A valine flanked by two glycines stands out in a loop of the target, a bacterial PTS EIIB type-2 domain-containing protein. The binder, an antibody Fv, meets this loop and the neighbouring helices with both chains.

Target sequence: MKRIYVACGSGVATSQTVASKIGSMCEDEGLDVAVEAVDIKSLESIIDQCDIYVSIVSSGANNWNVPTISGIPFLTGVGMDEEFAKLKELLKS

Starting antibody: VH: QVQLVQSGAEVKKPGASVKVSCKASGYTFLSSAINWMRQAPGQGLEWMGWIIVVIDEITYADKFQGRVTFTLDTSISTAYMELSRLRSDDTAVYYCARNDIEVQPHIIDKWGQGTLVTVSS VL: DVVMTQSPLSLPVTLGQPASISCRSSQSLLDSEGKNQLHWYLQKPGQSPQLLIYLGSNLAWGVPDRFSGSGSGTDFTLKISRVEAEDVGVYYCMQFYKTPLTFGQGTKLEIK

Backbone model:
């Protein structure tokens, strides 16, 4: 089971919306994942506990040594399939 | 009642810049994305990009990258679009429009009244 | 970029008669959640566009039920069962599948 963290600087509600969307899409395809919205202020201390990070902001200040995708397509619904395909590729590794 | 009210018509010379405002009311401004479109006289609609208000994240259409800037003033629920290095083919009606990303993110459901920008020498 | 192609571009219609507008996309607009990311707008003379139909087939608030949308994937149709004078304007389809968001060329509906 892979762990996915979702974080947003603007608050937990946005992170929870994206985490729920990704979790639903993974469940629909039978992917065994744990998706969790986390507080961005806690991220440095817990980031090594996840296999994939989903960033809702495009800031380069959060360069972590964890495979990363954008959460923005899951928030807007635009480009969502392309970004989900990236996630699925990362889950294979 | 959701409203988007834009600034008035502008006449500019080639090489100048224009800044169009879009003031929102009747809904939670932070929950929206503000799209910018334009429509040249007698032509169709063209998407210029959007700004997602709650996270202050912008996407510009490639055609406008480098000439357009989107900004916000959340204290007065206002979005701005600035287009620089104006050319005569930038003459168009410019629209702002919103989608509520917390309720129906897929739906651009409210448009401003439009702002005519005329670029002539 | 997703290219949206409407036909016809000009649609003269007799009052009370049906009208049909086609919209085709250069790629499928059906997302992995089963939603068609295609919307229809009407721009009445001198006005900004207004939403008519979202996600292929859902009527927007306040839109008369003589409007309907159908289709999936790449081929979409807007129908008006009985055209009224207030339906005059330019109809646009728009895709919301991926950036840049793109519109069809528009179909000008006018009463003949």
């Amino acid at each position: 089971m892979k762990r996915i963290y979702v974080a947003c600087g603007s608050g937990v509600a946005t992170s929870q919306t994206v985490a729920s969307k990704i979790g639903s899409m993974c469940e629909d395809e039978g992917l065994d994942v744990a998706v969790e919205a986390v507080d961005i202020k806690s991220l440095e201390s817990i980031i090594d506990q996840c296999d994939i990070y989903v960033s809702i902001v495009s800031s380069g200040a959060n360069n972590w040594n964890v495979p990363t995708i954008s959460g923005i397509p899951f928030l807007t619904g635009v480009g969502m399939d392309e970004e989900f395909a990236k996630l699925k590729e990362l889950l294979k590794s | 009642q959701v409203q988007l009210v834009q600034s008035g018509a502008e006449v500019k010379k080639p090489g100048a810049s224009v800044k169009v405002s879009c003031k929102a009311s009747g809904y939670t401004f932070l929950s929206s994305a503000i799209n910018w479109m334009r429509q040249a006289p007698g032509q169709g609609l063209e998407w210029m990009g959007w700004i997602i208000v709650v996270i202050d994240e912008i996407t510009y259409a490639d055609k406008f990258q480098g000439r357009v800037t989107f900004t916000l003033d959340t204290s007065i629920s206002t979005a701005y679009m600035e287009l620089s290095r104006l050319r005569s083919d930038d003459t168009a009606v410019y629209y702002c429009a919103r989608n509520d990303i917390e309720v129906q993110p897929h739906i651009i459901d409210k448009w401003g009244q439009g702002t005519l920008v005329t670029v002539s020498s | 970029d997703v290219v949206m192609t409407q036909s016809p571009l000009s649609l003269p219609v007799t009052l009370g008669q049906p009208a049909s507008i086609s919209c085709r996309s250069s790629q499928s607009l059906l997302d992995s959640e089963g939603k068609n990311q295609l919307h229809w707008y009407l721009q009445k003379p001198g006005q900004s566009p207004q939403l008519l139909i979202y996600l292929g087939s859902n009527l927007a608030w306040g839109v008369p039920d003589r409007f309907s949308g159908s289709g999936s994937g790449t081929d979409f149709t807007l129908k008006i069962s009985r055209v009224e004078a207030e339906d005059v304007g330019v109809y646009y389809c728009m895709q919301f599948y991926k950036t840049p968001l793109t519109f069809g060329q528009g179909t000008k509906l006018e009463i003949k």

All structures and binding effects described here are predicted, not measured. Numbering runs sequentially along each chain.

At the start, heavy-chain Trp50, Ile52 and Pro105 gather around target Thr76, while Trp50 and light-chain Phe96 and Leu101 touch the loop valine, Val78. Light-chain Ser32 and Tyr97 hydrogen-bond to target Asp81, and light-chain Glu33 and Lys98 form salt bridges with target Lys21 and Glu82, respectively. Each variant is built on and compared with the parent sequence, meaning the best design so far.

Heavy-chain Val54Gly + light-chain Asp31Arg + Tyr97Trp is assessed for binding, and is predicted to bind less strongly than the parent sequence. Gly54 gains a backbone hydrogen bond to target Ser10, and Arg31 forms a salt bridge with target Asp81. However, Trp97 loses the tyrosine's hold on that aspartate, and light-chain Glu33 no longer rests against target Lys21 and Met80. The losses may outweigh the new bonds.

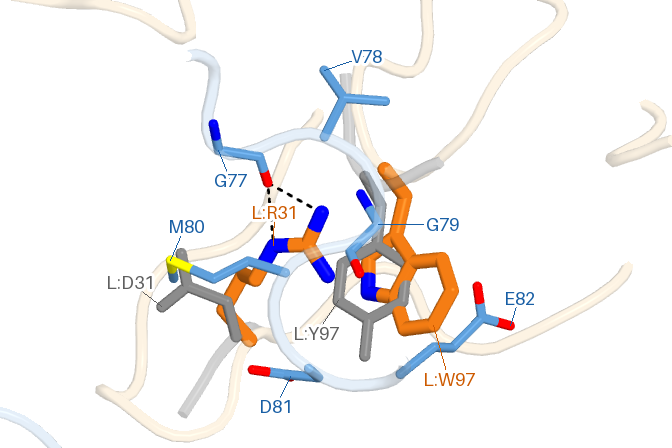
Light-chain Tyr97Trp and Asp31Arg, with old side chains in gray, new ones in orange and target Gly77 through Glu82 in blue. The close-ups each come from a single predicted structure, whose polar contacts are dashed; the description keeps to bonds found in a majority of the models.

With heavy-chain Ile55Pro + light-chain Ser32Leu + Tyr97Asp in place, the antibody is expected to fall far short of the parent sequence. No reliable bound structure emerges. Proline could distort CDR-H2 where Ile55 touches target Ile56 and Ile72, and Asp97 could repel target Asp81, but neither effect is tested separately.

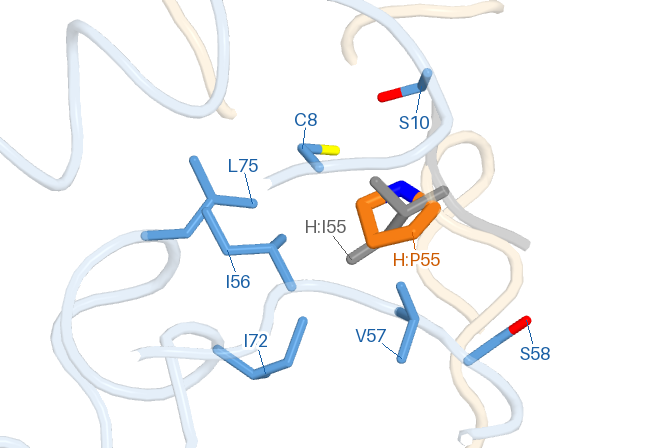
Heavy-chain Ile55Pro, with target residues including Ile56, Val57 and Ile72.

The expected effect of light-chain Ser32Gly is that binding gets neither stronger nor weaker. The serine's side-chain hydrogen bond to target Asp81 disappears while the backbone bond survives, which suggests that this CDR-L1 hydroxyl contributes little. The parent sequence keeps serine.

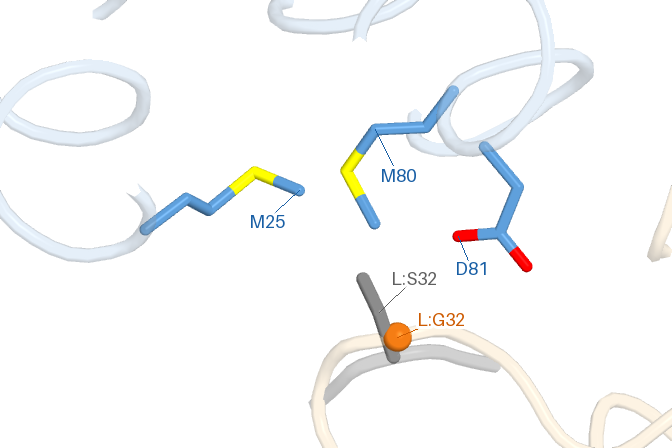
Light-chain Ser32Gly beside target Met25, Met80 and Asp81.

The heavy-chain Ile52Glu variant is predicted to bind far less strongly than the parent sequence. The isoleucine, in CDR-H2, lies against target Thr76, whereas the variant cannot be placed on the target with confidence. A plausible cause is the cost of stripping water from a charged group in largely nonpolar surroundings.

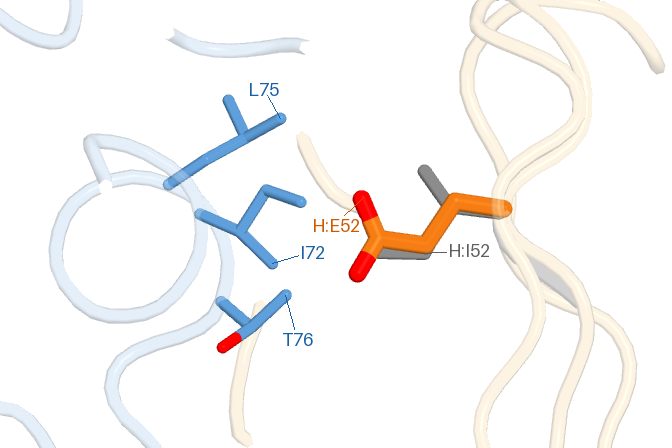
Heavy-chain Ile52Glu laid onto the earlier design's pose, with target Ile72, Leu75 and Thr76.

Carrying heavy-chain Glu57Trp + Pro105Tyr + light-chain Glu33Tyr, the antibody underperforms the parent sequence in the prediction. Trp57 still touches target Val57 and Ile72 but gives up the hydrogen bonds to Ser58. Tyr105 finds no stable partner in place of target Thr76. Tyr33 reaches target Met25 at the price of the Lys21 salt bridge. The added aromatic surface apparently fails to repay these losses.

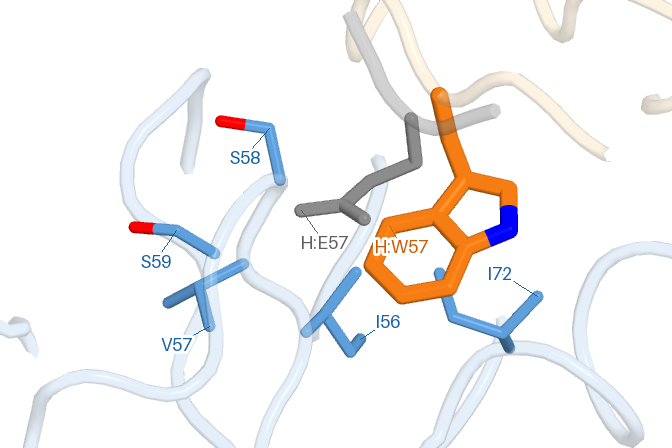
Heavy-chain Glu57Trp near target Val57, Ser58 and Ile72.

Heavy-chain Trp50Leu + light-chain Glu33Asp + Tyr97Asn is expected to make binding much weaker. There is no trustworthy complex to inspect. All three substitutions shorten side chains that reach the target, so contacts with its Thr76, Val78, Lys21 and Asp81 may be failing together.

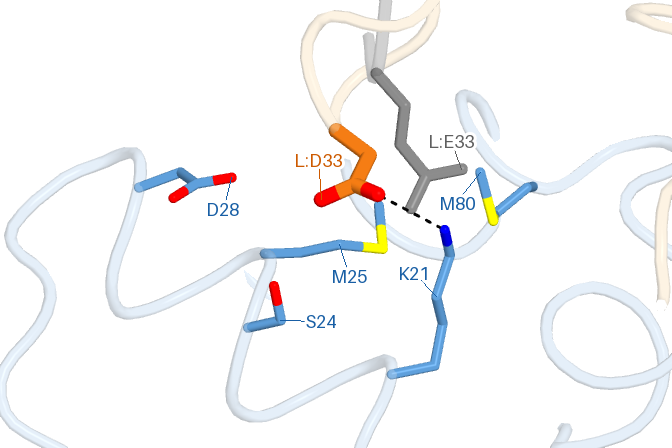
Light-chain Glu33Asp near target Lys21, Met25, Asp28 and Met80.

When heavy-chain Glu57His + light-chain Ser32Asp + Tyr97Phe is assessed, its computed binding is weaker than that of the parent sequence. His57 retains only the contact with target Ile72. Asp32 brings a negative charge close to target Glu29 and Asp81, and Phe97 still leans on Asp81 but has no hydroxyl to bond with it. Repulsion and lost hydrogen bonds are both reasonable explanations.

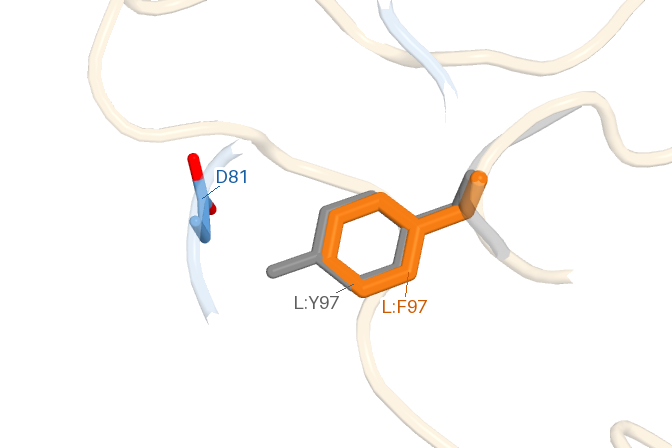
Light-chain Tyr97Phe beside target Asp81.

With light-chain Phe96Ser in place, the antibody is predicted to outperform the parent sequence. The CDR-L3 phenylalanine presses on target Val78, whereas serine only grazes Gly77 and Val78. Heavy-chain His106 now settles against target Thr76, although other packing is lost, including that of light-chain Leu101 on target Val78. Removing the rigid ring may let the target loop sit more comfortably, but the contacts do not clearly explain the gain. This variant becomes the parent sequence.

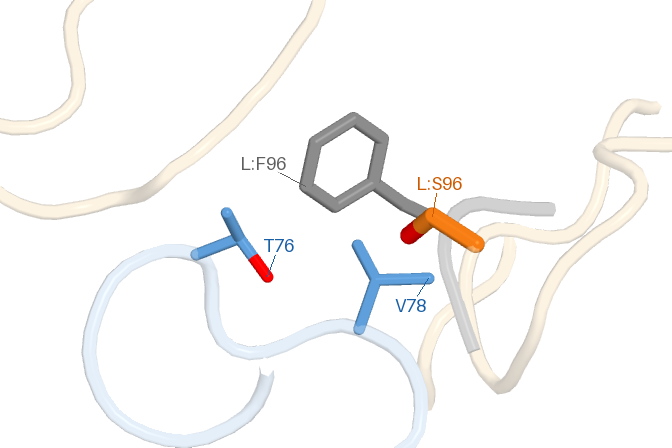
Light-chain Phe96Ser with target Thr76 and Val78.

The predicted effect of heavy-chain Trp50Tyr + light-chain Asp31Asn + Tyr97Ile is a large drop in modelled binding. Tryptophan spans target Thr76 and Val78, but the smaller Tyr50 hardly reaches Thr76. Ile97 keeps the backbone bond to target Gly79 and lets go of Asp81, while Asn31 remains as peripheral as the aspartate it replaces. Positions 50 and 97 are therefore the likelier causes.

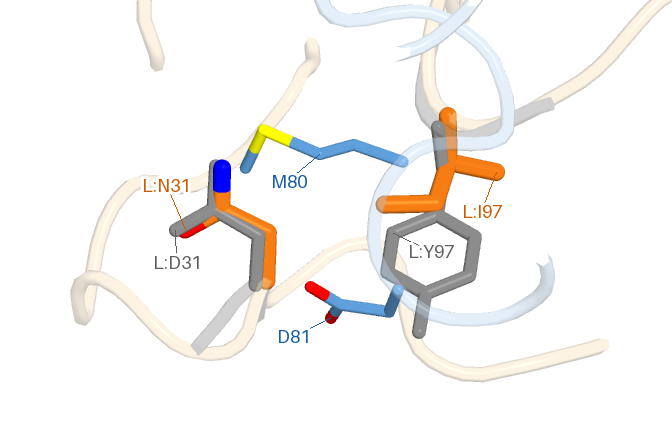
Light-chain Tyr97Ile and Asp31Asn with target Met80 and Asp81.

The heavy-chain Val54Gln + Glu57Tyr + light-chain Asp31His variant is modelled to bind about as strongly as the parent sequence. Gln54 stays at the fringe, and Tyr57 keeps target Ile72 but loses Val57. His31 picks up target Met80 as light-chain Glu33 releases it. These exchanges seem to cancel, and none is carried forward.

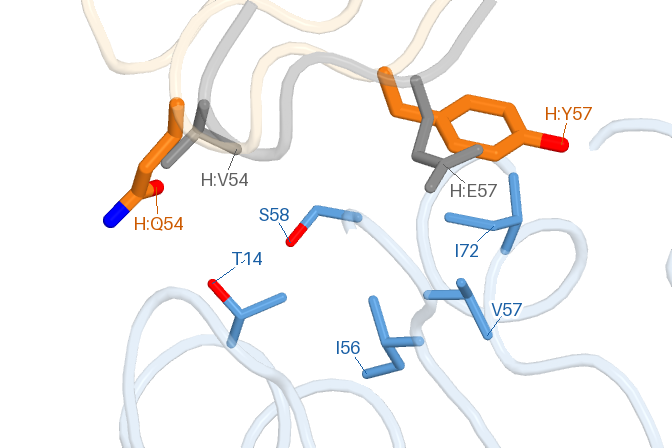
Heavy-chain Glu57Tyr and Val54Gln near target Thr14, Val57, Ser58 and Ile72.

With heavy-chain Ile101Tyr + His106Asn + light-chain Glu33Val, the antibody matches the parent sequence in predicted binding. In CDR-H3, Tyr101 extends from target Leu75 to Thr76, while Asn106 loses the histidine's hydrogen bond and packing there. Val33 trades the salt bridge with target Lys21 for nonpolar contact with Met25. New packing may compensate for the lost polar bonds, and the parent sequence stays unchanged.

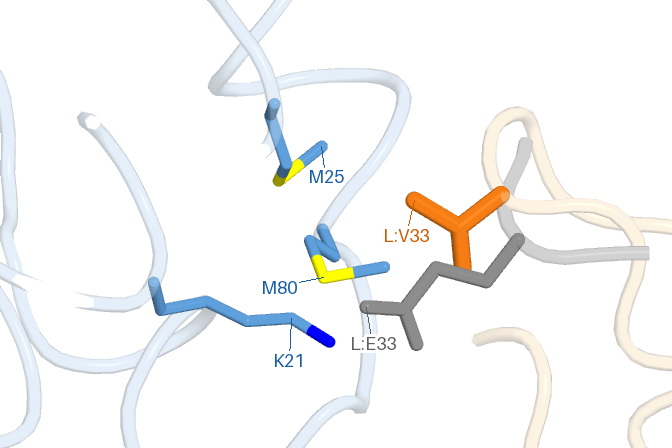
Light-chain Glu33Val among target Lys21, Met25 and Met80.

Light-chain Leu30Ile is expected to weaken binding. Both side chains merely brush target Asp81, so direct contact does not explain the result. Heavy-chain His106 does lose its packing against target Thr76, hinting that a change of branching in CDR-L1 can shift the fit elsewhere.

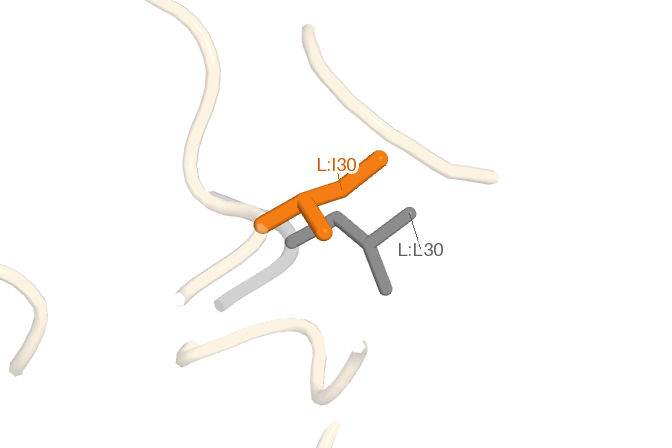
Light-chain Leu30Ile, with no target residue close enough to be drawn.

Assessed against the target, light-chain Asp31Leu + Ser96Phe + Tyr97Gln is predicted to bind less strongly than the parent sequence. Leu31 adds contact with target Met80 and Asp81, and Phe96 returns to target Val78. Gln97 holds only the backbone bond to target Gly79. Reversing a favorable substitution and losing the tyrosine's bond to target Asp81 could both contribute.

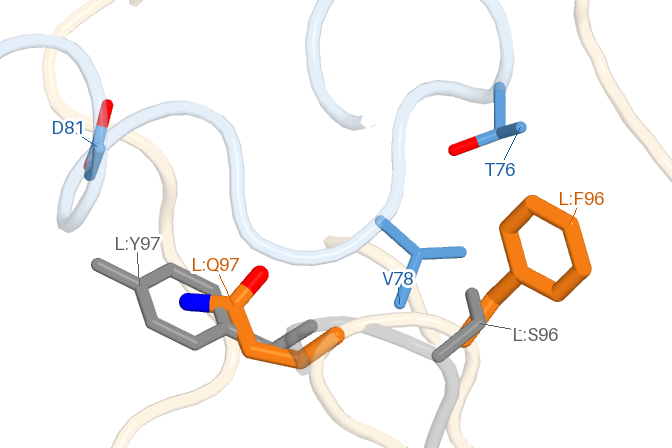
Light-chain Tyr97Gln and Ser96Phe with target Thr76, Val78 and Asp81.

With heavy-chain Glu57Asp + light-chain Asp31Ser + Ser32Ile in place, the antibody is computed to outperform the parent sequence. Ile32 preserves the backbone bond to target Asp81 and nestles against Met25 and Phe84, nonpolar partners that suit isoleucine. Asp57 rests on target Ser58 and Ile72 instead of Val57 and Ile72, and Ser31 makes little contact. Elsewhere, heavy-chain His106 gains a backbone-to-backbone hydrogen bond with target Thr76, and light-chain Gln37 bonds to the backbone of target Gly77. The new hydrophobic contact is an attractive explanation, though the credit cannot be divided. All three substitutions enter the parent sequence.

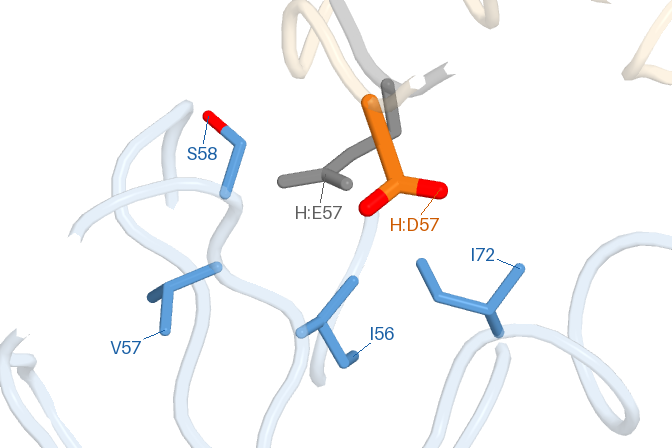
Heavy-chain Glu57Asp with target Ile56, Val57, Ser58 and Ile72.

The predicted effect of light-chain Lys98Arg is to leave binding about the same. Either side chain forms a salt bridge with target Glu82, so the site appears to accept both shapes of positive charge. Lysine is retained.

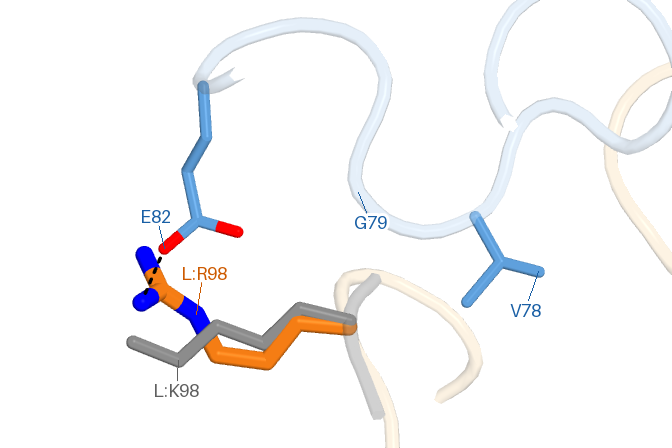
Light-chain Lys98Arg near target Val78, Gly79 and Glu82.

The light-chain Thr99Trp variant is predicted to bind less strongly than the parent sequence. Tryptophan lies against target Val78, which threonine scarcely reaches, and heavy-chain Pro105 gains contact with target Thr76. Yet heavy-chain His106 loses its backbone bond to that threonine. The bulky ring may push the target loop out of its preferred alignment.

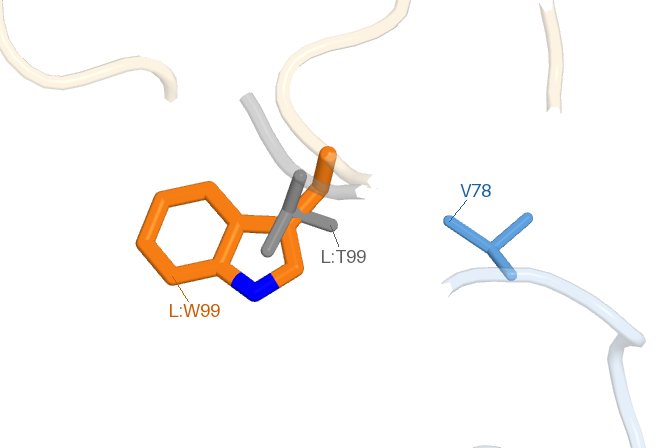
Light-chain Thr99Trp beside target Val78.

With light-chain Ser96Arg in place, the antibody is expected to match the parent sequence. Arginine bonds to the backbone of target Thr76 and touches Val78, but the bonds from heavy-chain His106 to target Thr76 and from light-chain Gln37 to target Gly77 disappear. One way of holding the loop seems to replace another, so size alone is unlikely to explain phenylalanine's disadvantage here. Serine stays.

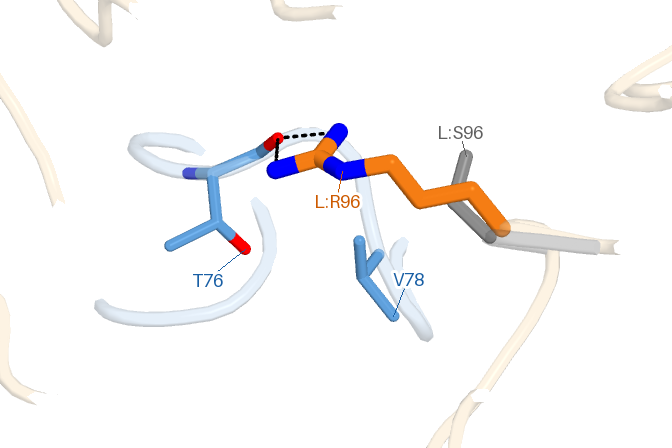
Light-chain Ser96Arg with target Thr76 and Val78.

The best design overall carries heavy-chain Glu57Asp + light-chain Asp31Ser + Ser32Ile + Phe96Ser. It is predicted to bind far better than the starting antibody, and its interface is modelled with confidence.

Final antibody: VH: QVQLVQSGAEVKKPGASVKVSCKASGYTFLSSAINWMRQAPGQGLEWMGWIIVVIDDITYADKFQGRVTFTLDTSISTAYMELSRLRSDDTAVYYCARNDIEVQPHIIDKWGQGTLVTVSS VL: DVVMTQSPLSLPVTLGQPASISCRSSQSLLSIEGKNQLHWYLQKPGQSPQLLIYLGSNLAWGVPDRFSGSGSGTDFTLKISRVEAEDVGVYYCMQSYKTPLTFGQGTKLEIK

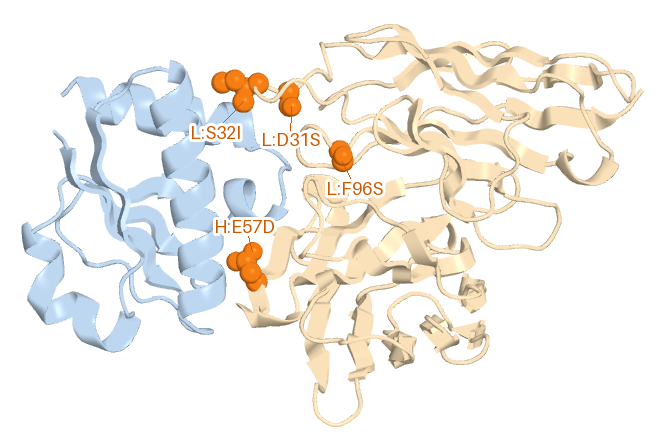
The whole final complex, with the target in pale blue, the antibody in pale orange and side chains that differ from the start as orange spheres.

The predictions favor a binder that holds the target's backbone from Phe74 to Gly79 with hydrogen bonds and places nonpolar side chains around it. In the final model, the bonds come from heavy-chain Gln104 and His106 and light-chain Gln37 and Tyr97. Heavy-chain Trp50 covers target Thr76 and Val78, while heavy-chain Ile55 and Ile101 meet target Ile56 and Leu75. Trp50 and Tyr97, which also bonds to target Asp81, look worth keeping: every variant replacing either fares worse, although always alongside other substitutions.

On the light chain, the predictions favor serine over phenylalanine at position 96, with arginine tolerated, and accept lysine or arginine at 98, opposite target Glu82. They also favor light-chain Ile32 against target Met25 and Phe84, at least in combination with light-chain Ser31 and heavy-chain Asp57. They argue against glutamate at heavy-chain 52, isoleucine at light-chain 30, tryptophan at light-chain 99 and, less certainly, acidic residues at light-chain 32 or 97 near target Asp81. Extra aromatic contact from CDR-L3 to target Val78 brings no predicted benefit, and a good fit along the loop's backbone appears to matter more.